Engineer: The target is thiamine pyrophosphokinase from Dothideomycetes, an enzyme that converts thiamine to thiamine pyrophosphate. What is the site like?

Analyst: It is mostly loops, with short stretches of helix and strand, and mixes prolines and other nonpolar residues with basic side chains. Structures and outcomes here are computed, not measured: each effect rests on a model's assessment of the interface.

Engineer: The target sequence is: MAREIGSEYEPGKFLADEAHPETTSNPPDLLILNQPIAHFDAFSRLWKHSGYRICADGGANRLFDMFKGDLAEQREHYLPNLIHGDLDSLRHDVRDYYEGRGVPVLRDGDQTSTDFGKCMRKLSCRLPASMLRDVLVLGTLGGRVDQGLGLLHEMAREESRHENLRLWLFSESSLSFILRIGTNLLSGLKQSGIFSENVGILPIYGPATISTEGLEWDVREWETQIGGQVSTSNHVKADVVKVETDAPVLFTIERR

The starting minibinder, our first working design, is: SIEEEMVAVYKLRVELLNKDPELYQALMKEIDLIIDKYDDDDEEMRKQIIKAGKKFKKIYKKR

Folding the sequences together gives this model.
């Protein structure tokens, strides 16, 4: 039942120029973490499609710093709803700017949780458990490897705690998300020109047996595991790709 | 039920986002403060979110 709801993915819908009917009626939340945000056009489309927007501590620095040069006058049009975390990395000038414009800055000094976890608490508390909840996560998977691997761990943990939660990690050049046990259909992968052909299917959450359709190198009942065989640098061939799996796997696709 | 009332608040949030962005921002700020105030009492937190939703629904209907 929950698997069927989460079994169809249309990754390009959050980056489309025009409003998608699903995002209009059930807009995703936006979470900005503390890695560089390289491309304003992609950022602005994610922002446009999102409803509630939160920065995790130094993520507010990244949002602020994106609006330099030709973009400087636009900064006041991209105010988050909340800046939250332990606030150790939030610059004073950035805090003053956002507080001066009515953006709450709420500190949580708990040393046993990450700023990601703190922000996910804020997002989950306001949402009904019975509805599909997409969270777009920006400012991810750059910099330190341990922080990137930690985020992939926390993503899986959050999705295991909330059956109807889906996290979409937008890194500098890629979009990554978890495919669930069962049959997954990924649509729109070629149509918009948003994605390159380059994809990976990675068994970072344990060994999996997968079958695919629509890739250049499709497999059937193929065992994949860290330290064994993995599917990286594969190519999308069809606009709809099917991935069957008996365990969660990370799907990642390169953006143009 | 509490879950049904939370769904009603969510639907109001979506409608405000599309039709009355200023009121949307005001509701989100109030919800942010409720979550911060009641962070150790999920039952009371949800009751307060629902109360805020009902208040803002009345305001929206007058517009």
């Amino acid at each position: 039942m929950a698997r069927e709801i989460g079994s169809e993915y249309e990754p390009g819908k959050f980056l489309a120029d025009e409003a998608h009917p699903e995002t209009t009626s059930n807009p995703p939340d936006l979470l900005i973490l503390n890695q560089p945000i390289a491309h304003f056009d992609a950022f602005s489309r994610l922002w446009k499609h999102s409803g509630y927007r939160i920065c995790a501590d130094g993520g507010a620095n990244r949002l602020f710093d994106m609006f330099k040069g030709d973009l400087a006058e636009q900064r006041e049009h991209y105010l988050p709803n909340l800046i939250h975390g332990d606030l150790d990395s939030l610059r004073h000038d950035v805090r003053d700017y956002y507080e001066g414009r009515g953006v709450p800055v709420l500190r949580d000094g708990d040393q046993t949780s990450t700023d990601f976890g703190k922000c996910m608490r804020k997002l989950s508390c306001r949402l009904p458990a019975s509805m599909l909840r997409d969270v777009l996560v920006l400012g991810t998977l750059g910099g330190r490897v341990d922080q990137g691997l930690g985020l992939l761990h926390e993503m899986a943990r959050e999705e295991s705690r909330h059956e109807n939660l889906r996290l979409w990690l937008f890194s500098e050049s890629s979009l990554s998300f978890i495919l669930r046990i069962g049959t997954n259909l990924l649509s729109g992968l070629k149509q918009s020109g948003i994605f390159s052909e380059n994809v990976g299917i990675l068994p970072i959450y344990g060994p999996a047996t997968i079958s695919t359709e629509g890739l250049e190198w499709d497999v059937r009942e193929w065992e994949t595991q860290i330290g064994g065989q993995v599917s990286t640098s594969n190519h999308v061939k069809a606009d709809v790709v099917k991935v069957e799996t008996d365990a969660p796997v990370l799907f990642t696709i390169e953006r143009r | 039920s509490i879950e049904e009332e939370m769904v009603a608040v969510y639907k109001l949030r979506v409608e405000l986002l599309n039709k009355d962005p200023e009121l949307y921002q005001a509701l989100m700020k109030e919800i942010d403060l409720i979550i911060d105030k009641y962070d150790d009492d999920d039952e009371e937190m949800r009751k307060q979110i629902i109360k805020a939703g009902k208040k803002f629904k009345k305001i929206y209907k007058k517009r």

How does it sit?

Analyst: Its first helix runs along target residues 24–27 and 126–131. The second crosses target Tyr52, Lys122 and Arg126, and the following loop and third helix reach target Arg121 and Cys125.

Engineer: What does N18K do in the first helix?

Analyst: Predicted affinity is about unchanged, so the working design stays. Binder Asn18 hydrogen-bonds to the backbone of target Thr24, while lysine only rests against that residue. The bond appears dispensable.

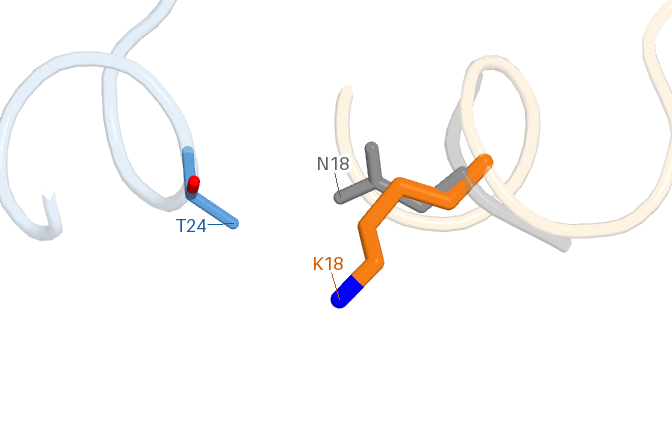
N18K beside target Thr24, with the old side chain gray, the new one orange and target residues blue. Here and below, any dashes link polar atoms that lie close in one sampled model; the description keeps to bonds found in a majority of the models.

Engineer: And N18M?

Analyst: This design is less likely to bind, by the model. Methionine touches target Thr24 much as lysine does, so that contact doesn't explain the difference. Elsewhere, binder Met6 leaves target Arg126, and binder Tyr24 loses its backbone partner at target Tyr52.

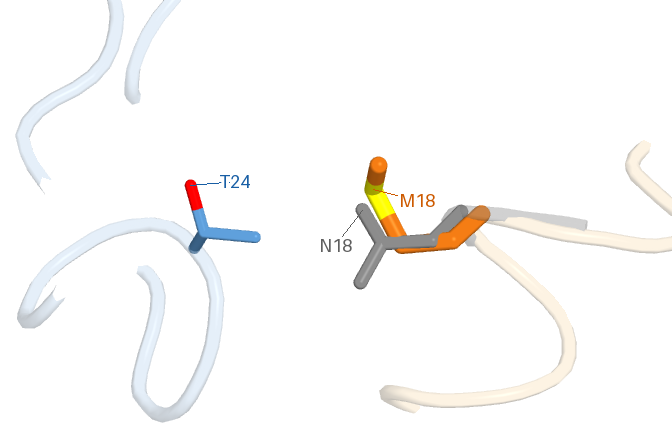
N18M beside target Thr24.

Engineer: How about E3R/D39Q?

Analyst: Predicted affinity decreases sharply. Binder Glu3 lies against target Pro128, Ala129 and Ser130 and hydrogen-bonds to the backbone of the latter two, which suits a carboxylate. Arginine keeps only a bond to Ser130. In the binder's loop, Gln39 preserves the backbone bond to target Arg121, so position 3 is the likelier cause.

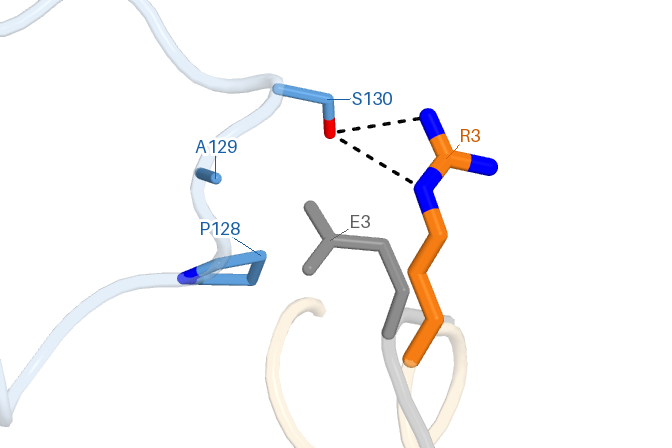
E3R with target Pro128, Ala129 and Ser130.

Engineer: What happens with Y10I/D42E?

Analyst: The model makes binding far less likely. Binder Tyr10 spans target Asn26, Leu127, Pro128 and Met131 and hydrogen-bonds to Asn26; the shorter, nonpolar isoleucine reaches only Pro128 and Met131. In the third helix, Glu42 loses aspartate's salt bridge to target Arg121 despite having the same charge. Either loss could matter.

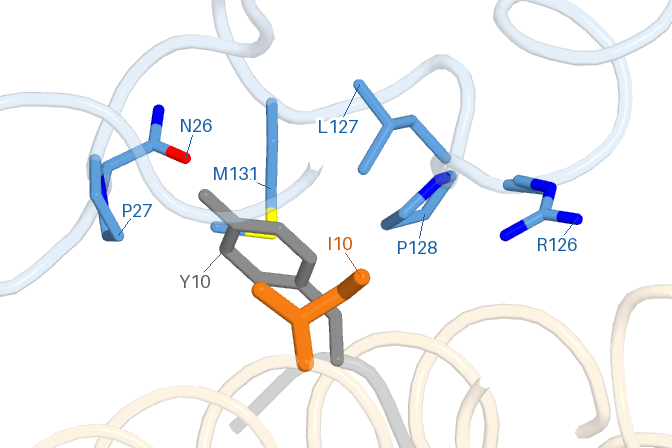
Y10I among target Asn26, Pro27, Arg126, Leu127, Pro128 and Met131.

Engineer: And K29A/I35D, in the second helix?

Analyst: Predicted affinity decreases. Alanine gives up binder Lys29's contact with target Pro104 and its bond to the Gly102 backbone. Asp35 gains salt bridges to target Lys122 and Arg126 but loses isoleucine's contact with Cys125. The new charge pairs apparently don't cover the losses.

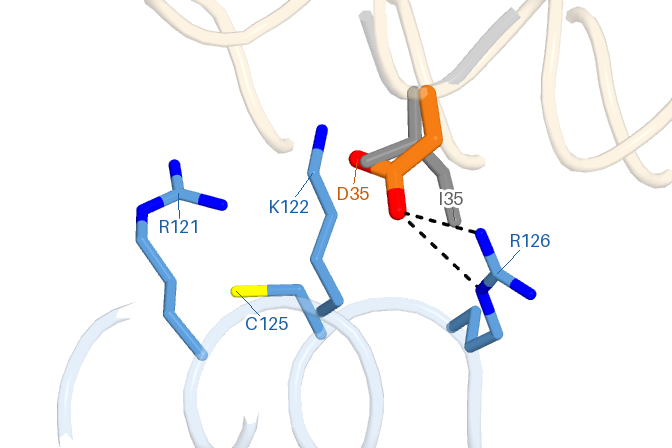
I35D near target Arg121, Lys122, Cys125 and Arg126.

Engineer: What comes of M28W/I49F?

Analyst: Binding becomes much less likely in the model. Trp28 keeps methionine's contact with target Tyr52 and adds Arg126, which Phe49 in the third helix also presses against. Binder Arg13 loses its bond to the Arg126 backbone. The large rings may crowd that arginine.

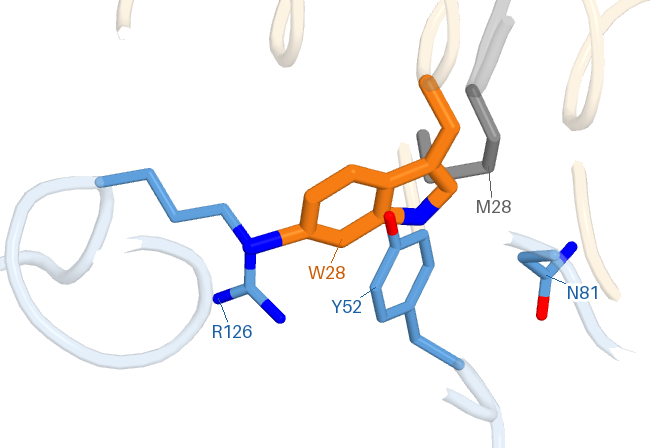
M28W with target Tyr52, Asn81 and Arg126.

Engineer: What about D32N?

Analyst: There is a large decrease in predicted affinity. Binder Asp32, in the second helix, forms a salt bridge with target Arg126, hydrogen-bonds to Tyr52 and touches Leu82. Asparagine loses all of this and meets target Asn81 and Pro104 instead. The side chains are similar in size, so the charge probably anchors this region.

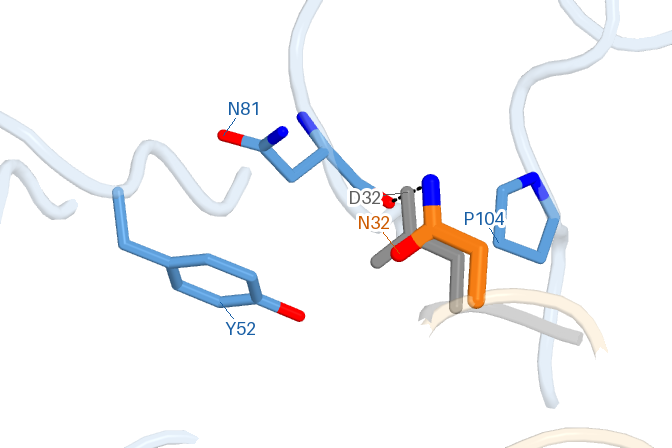
D32N with target Tyr52, Asn81 and Pro104, the old binder overlaid on the variant's pose.

Engineer: And Y10A/D32A?

Analyst: By the model, it is far less likely to bind. Ala10 retains only target Met131, and Ala32 hardly reaches the target. A methyl group replaces neither the ring nor the carboxylate, though their separate costs can't be read from this pair.

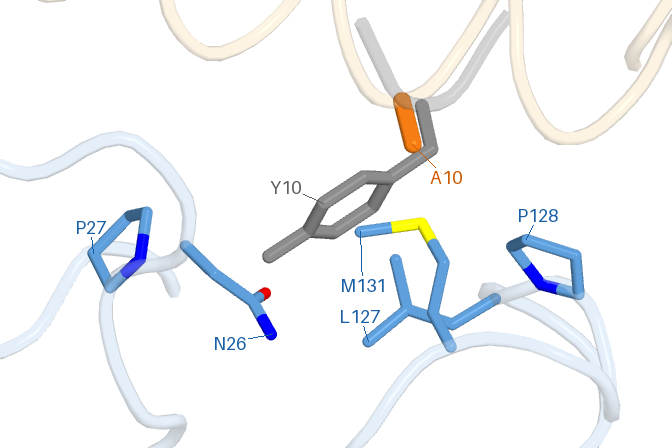
Y10A among target Asn26, Pro27, Leu127, Pro128 and Met131.

Engineer: How does Y24R/D39M fare?

Analyst: Predicted affinity decreases steeply, and the binder shifts position. Its Tyr24, in the second helix, bonds to the backbone of target Gly51 and Tyr52; arginine finds the Glu22 backbone instead. Met39 leaves target Arg121 for Leu82, Pro104 and Lys122. With the whole binder displaced, neither edit can be singled out.

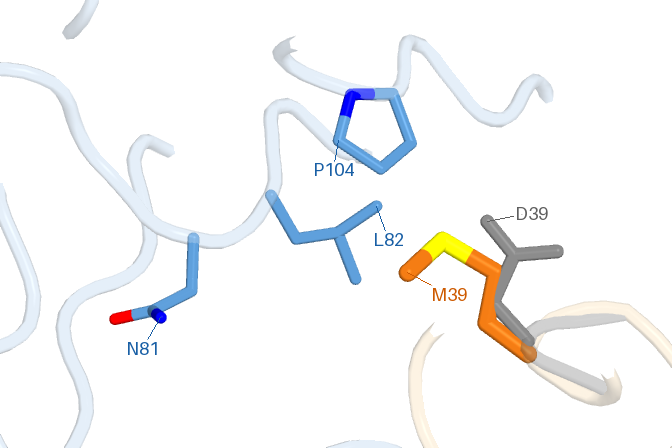
D39M with target Asn81, Leu82 and Pro104, the old binder overlaid on the variant's pose.

Engineer: What does M28R do?

Analyst: It leaves the design much less likely to bind, by the model, which cannot place the binder reliably. Binder Met28 rests on target Tyr52 near Arg126, so a long, positive side chain there plausibly meets crowding and repulsion.

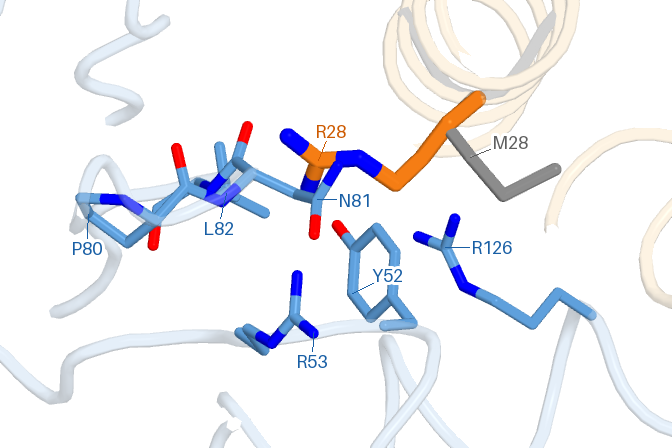
M28R laid onto the working design's pose, with target Tyr52, Arg53, Pro80, Asn81, Leu82 and Arg126.

Engineer: And L17R/D42Y?

Analyst: A decrease in predicted affinity follows. In the first helix, Arg17 keeps leucine's contacts with target Pro27 and Gly51 and adds bonds to the Lys48 and Ser50 backbone, but nears the like-charged Arg53. Tyr42 forfeits the salt bridge to target Arg121. Both electrostatic changes may outweigh the new bonds.

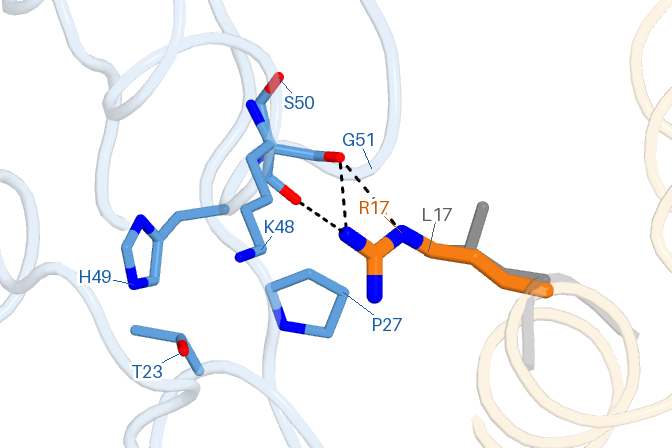
L17R near target Thr23, Pro27, Lys48, His49, Ser50 and Gly51.

Engineer: What about N18L/M28T?

Analyst: The model finds it about as likely to bind, so the working design stays. Leu18 touches target Thr24 without the hydrogen bond, and Thr28 still reaches target Tyr52. Methionine's length seems unnecessary there.

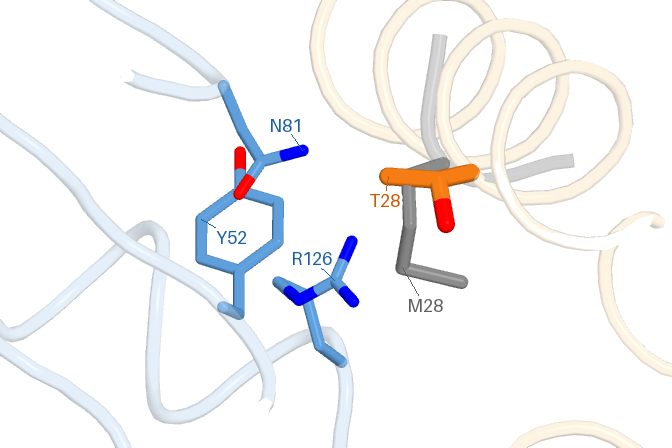
M28T with target Tyr52, Asn81 and Arg126.

Engineer: How does E3L/D36M turn out?

Analyst: Predicted affinity decreases greatly, and no dependable pose emerges. Leucine cannot make binder Glu3's hydrogen bonds. Methionine cannot form the salt bridge to target Lys122 that Asp36 makes from the second helix, beside target Leu106. Both carboxylates go together, so their shares are unknown.

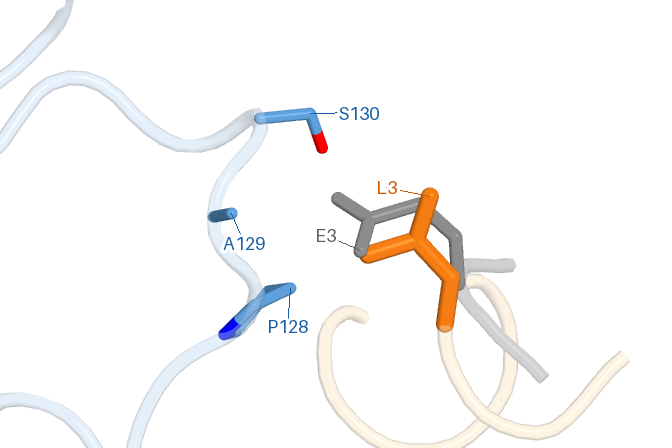
E3L with target Pro128, Ala129 and Ser130.

Engineer: And V14I, in the first helix?

Analyst: Predicted affinity holds roughly steady, and the edit isn't kept. Isoleucine covers target Ser25 and Pro27 just as valine does, with no new partner for its extra carbon.

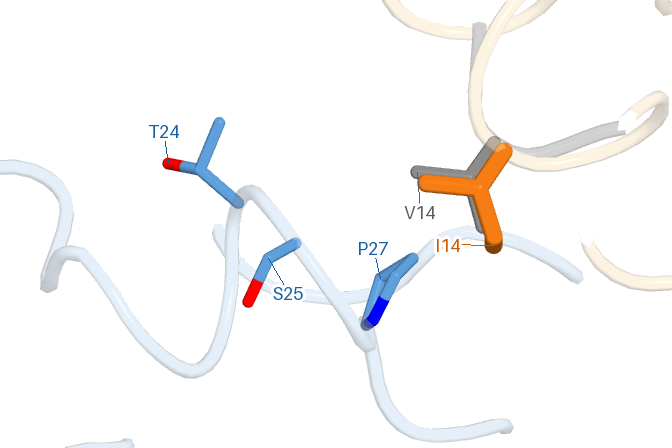
V14I beside target Thr24, Ser25 and Pro27.

Engineer: What does N18H/M28V do?

Analyst: It is more likely to bind, by the model, and becomes the working design. His18 both bonds to the backbone of target Thr24 and rests against that residue. The compact Val28 stays on target Tyr52, and its backbone bonds to target Arg126. Either edit, or both, could be responsible.

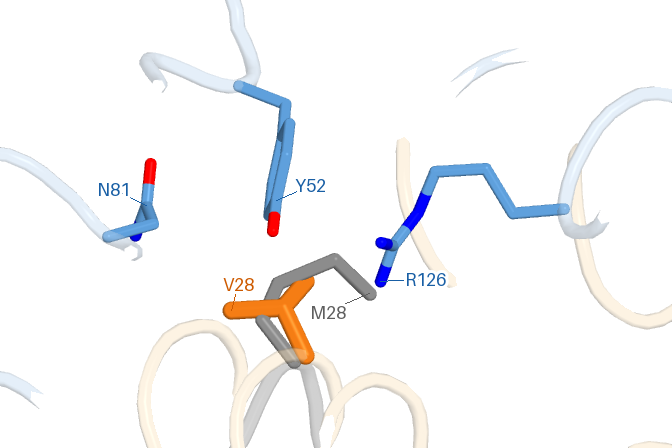
M28V with target Tyr52, Asn81 and Arg126.

Engineer: What does R13Q do on that background?

Analyst: Predicted affinity increases, making this the working design. Binder Arg13, in the first helix, bonds to the backbone of target Arg126 but puts positive charge beside it. Neutral glutamine still hydrogen-bonds to Arg126, presumably without the repulsion. Binder Tyr10 also gains a bond to the target's Pro27 backbone, and Val28 reaches target Asn81.

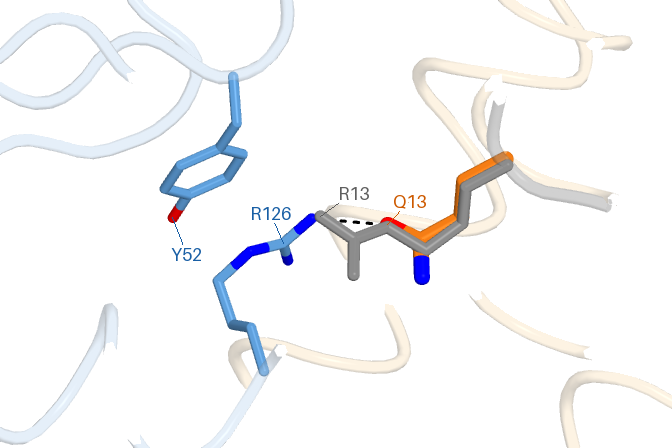
R13Q with target Tyr52 and Arg126.

Engineer: And I35Y/D42T?

Analyst: The design is less likely to bind, by the model, and isn't kept. Tyr35 trades isoleucine's contact with target Arg126 for packing and a hydrogen bond at Arg121. Thr42 loses the salt bridge to Arg121, and binder Asp36 loses its own to target Lys122. Those lost charge pairs may explain the result.

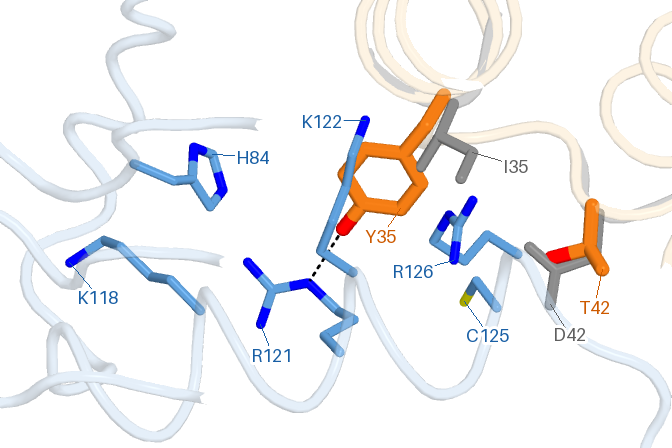
I35Y/D42T with target His84, Lys118, Arg121, Lys122, Cys125 and Arg126.

Engineer: Which design is best overall?

Analyst: The one carrying R13Q/N18H/M28V, with a confidently modelled interface and predicted affinity far above the start's. Its sequence is: SIEEEMVAVYKLQVELLHKDPELYQALVKEIDLIIDKYDDDDEEMRKQIIKAGKKFKKIYKKR

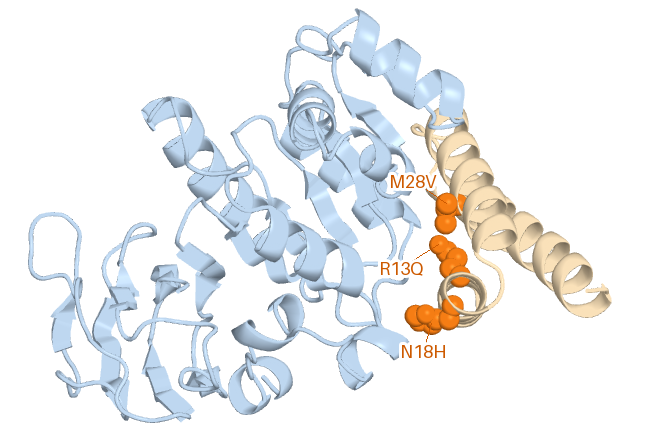
The final complex, with the target pale blue, the binder pale orange and side chains that differ from the start as orange spheres.

Engineer: So what does this target want from a binder?

Analyst: The predictions favor carboxylates facing its basic patch: binder Asp32 at target Arg126 most clearly, and probably Asp36 at Lys122 and Asp42 at Arg121. Along the target's loops, they favor binder Glu3 for backbone hydrogen bonds and Tyr10 for broad packing plus polar reach. Apart from Asp32, that evidence comes from paired edits.

Near target Arg126, they prefer neutral, polar glutamine at binder position 13 and a compact side chain such as valine at 28. Binder position 14 accepts valine or isoleucine, 35 fares best with isoleucine among those tried, and 18 is fairly tolerant, with histidine in the best design. They disfavor positive charge or large rings crowding target Arg126, and giving up existing salt bridges for extra contact elsewhere.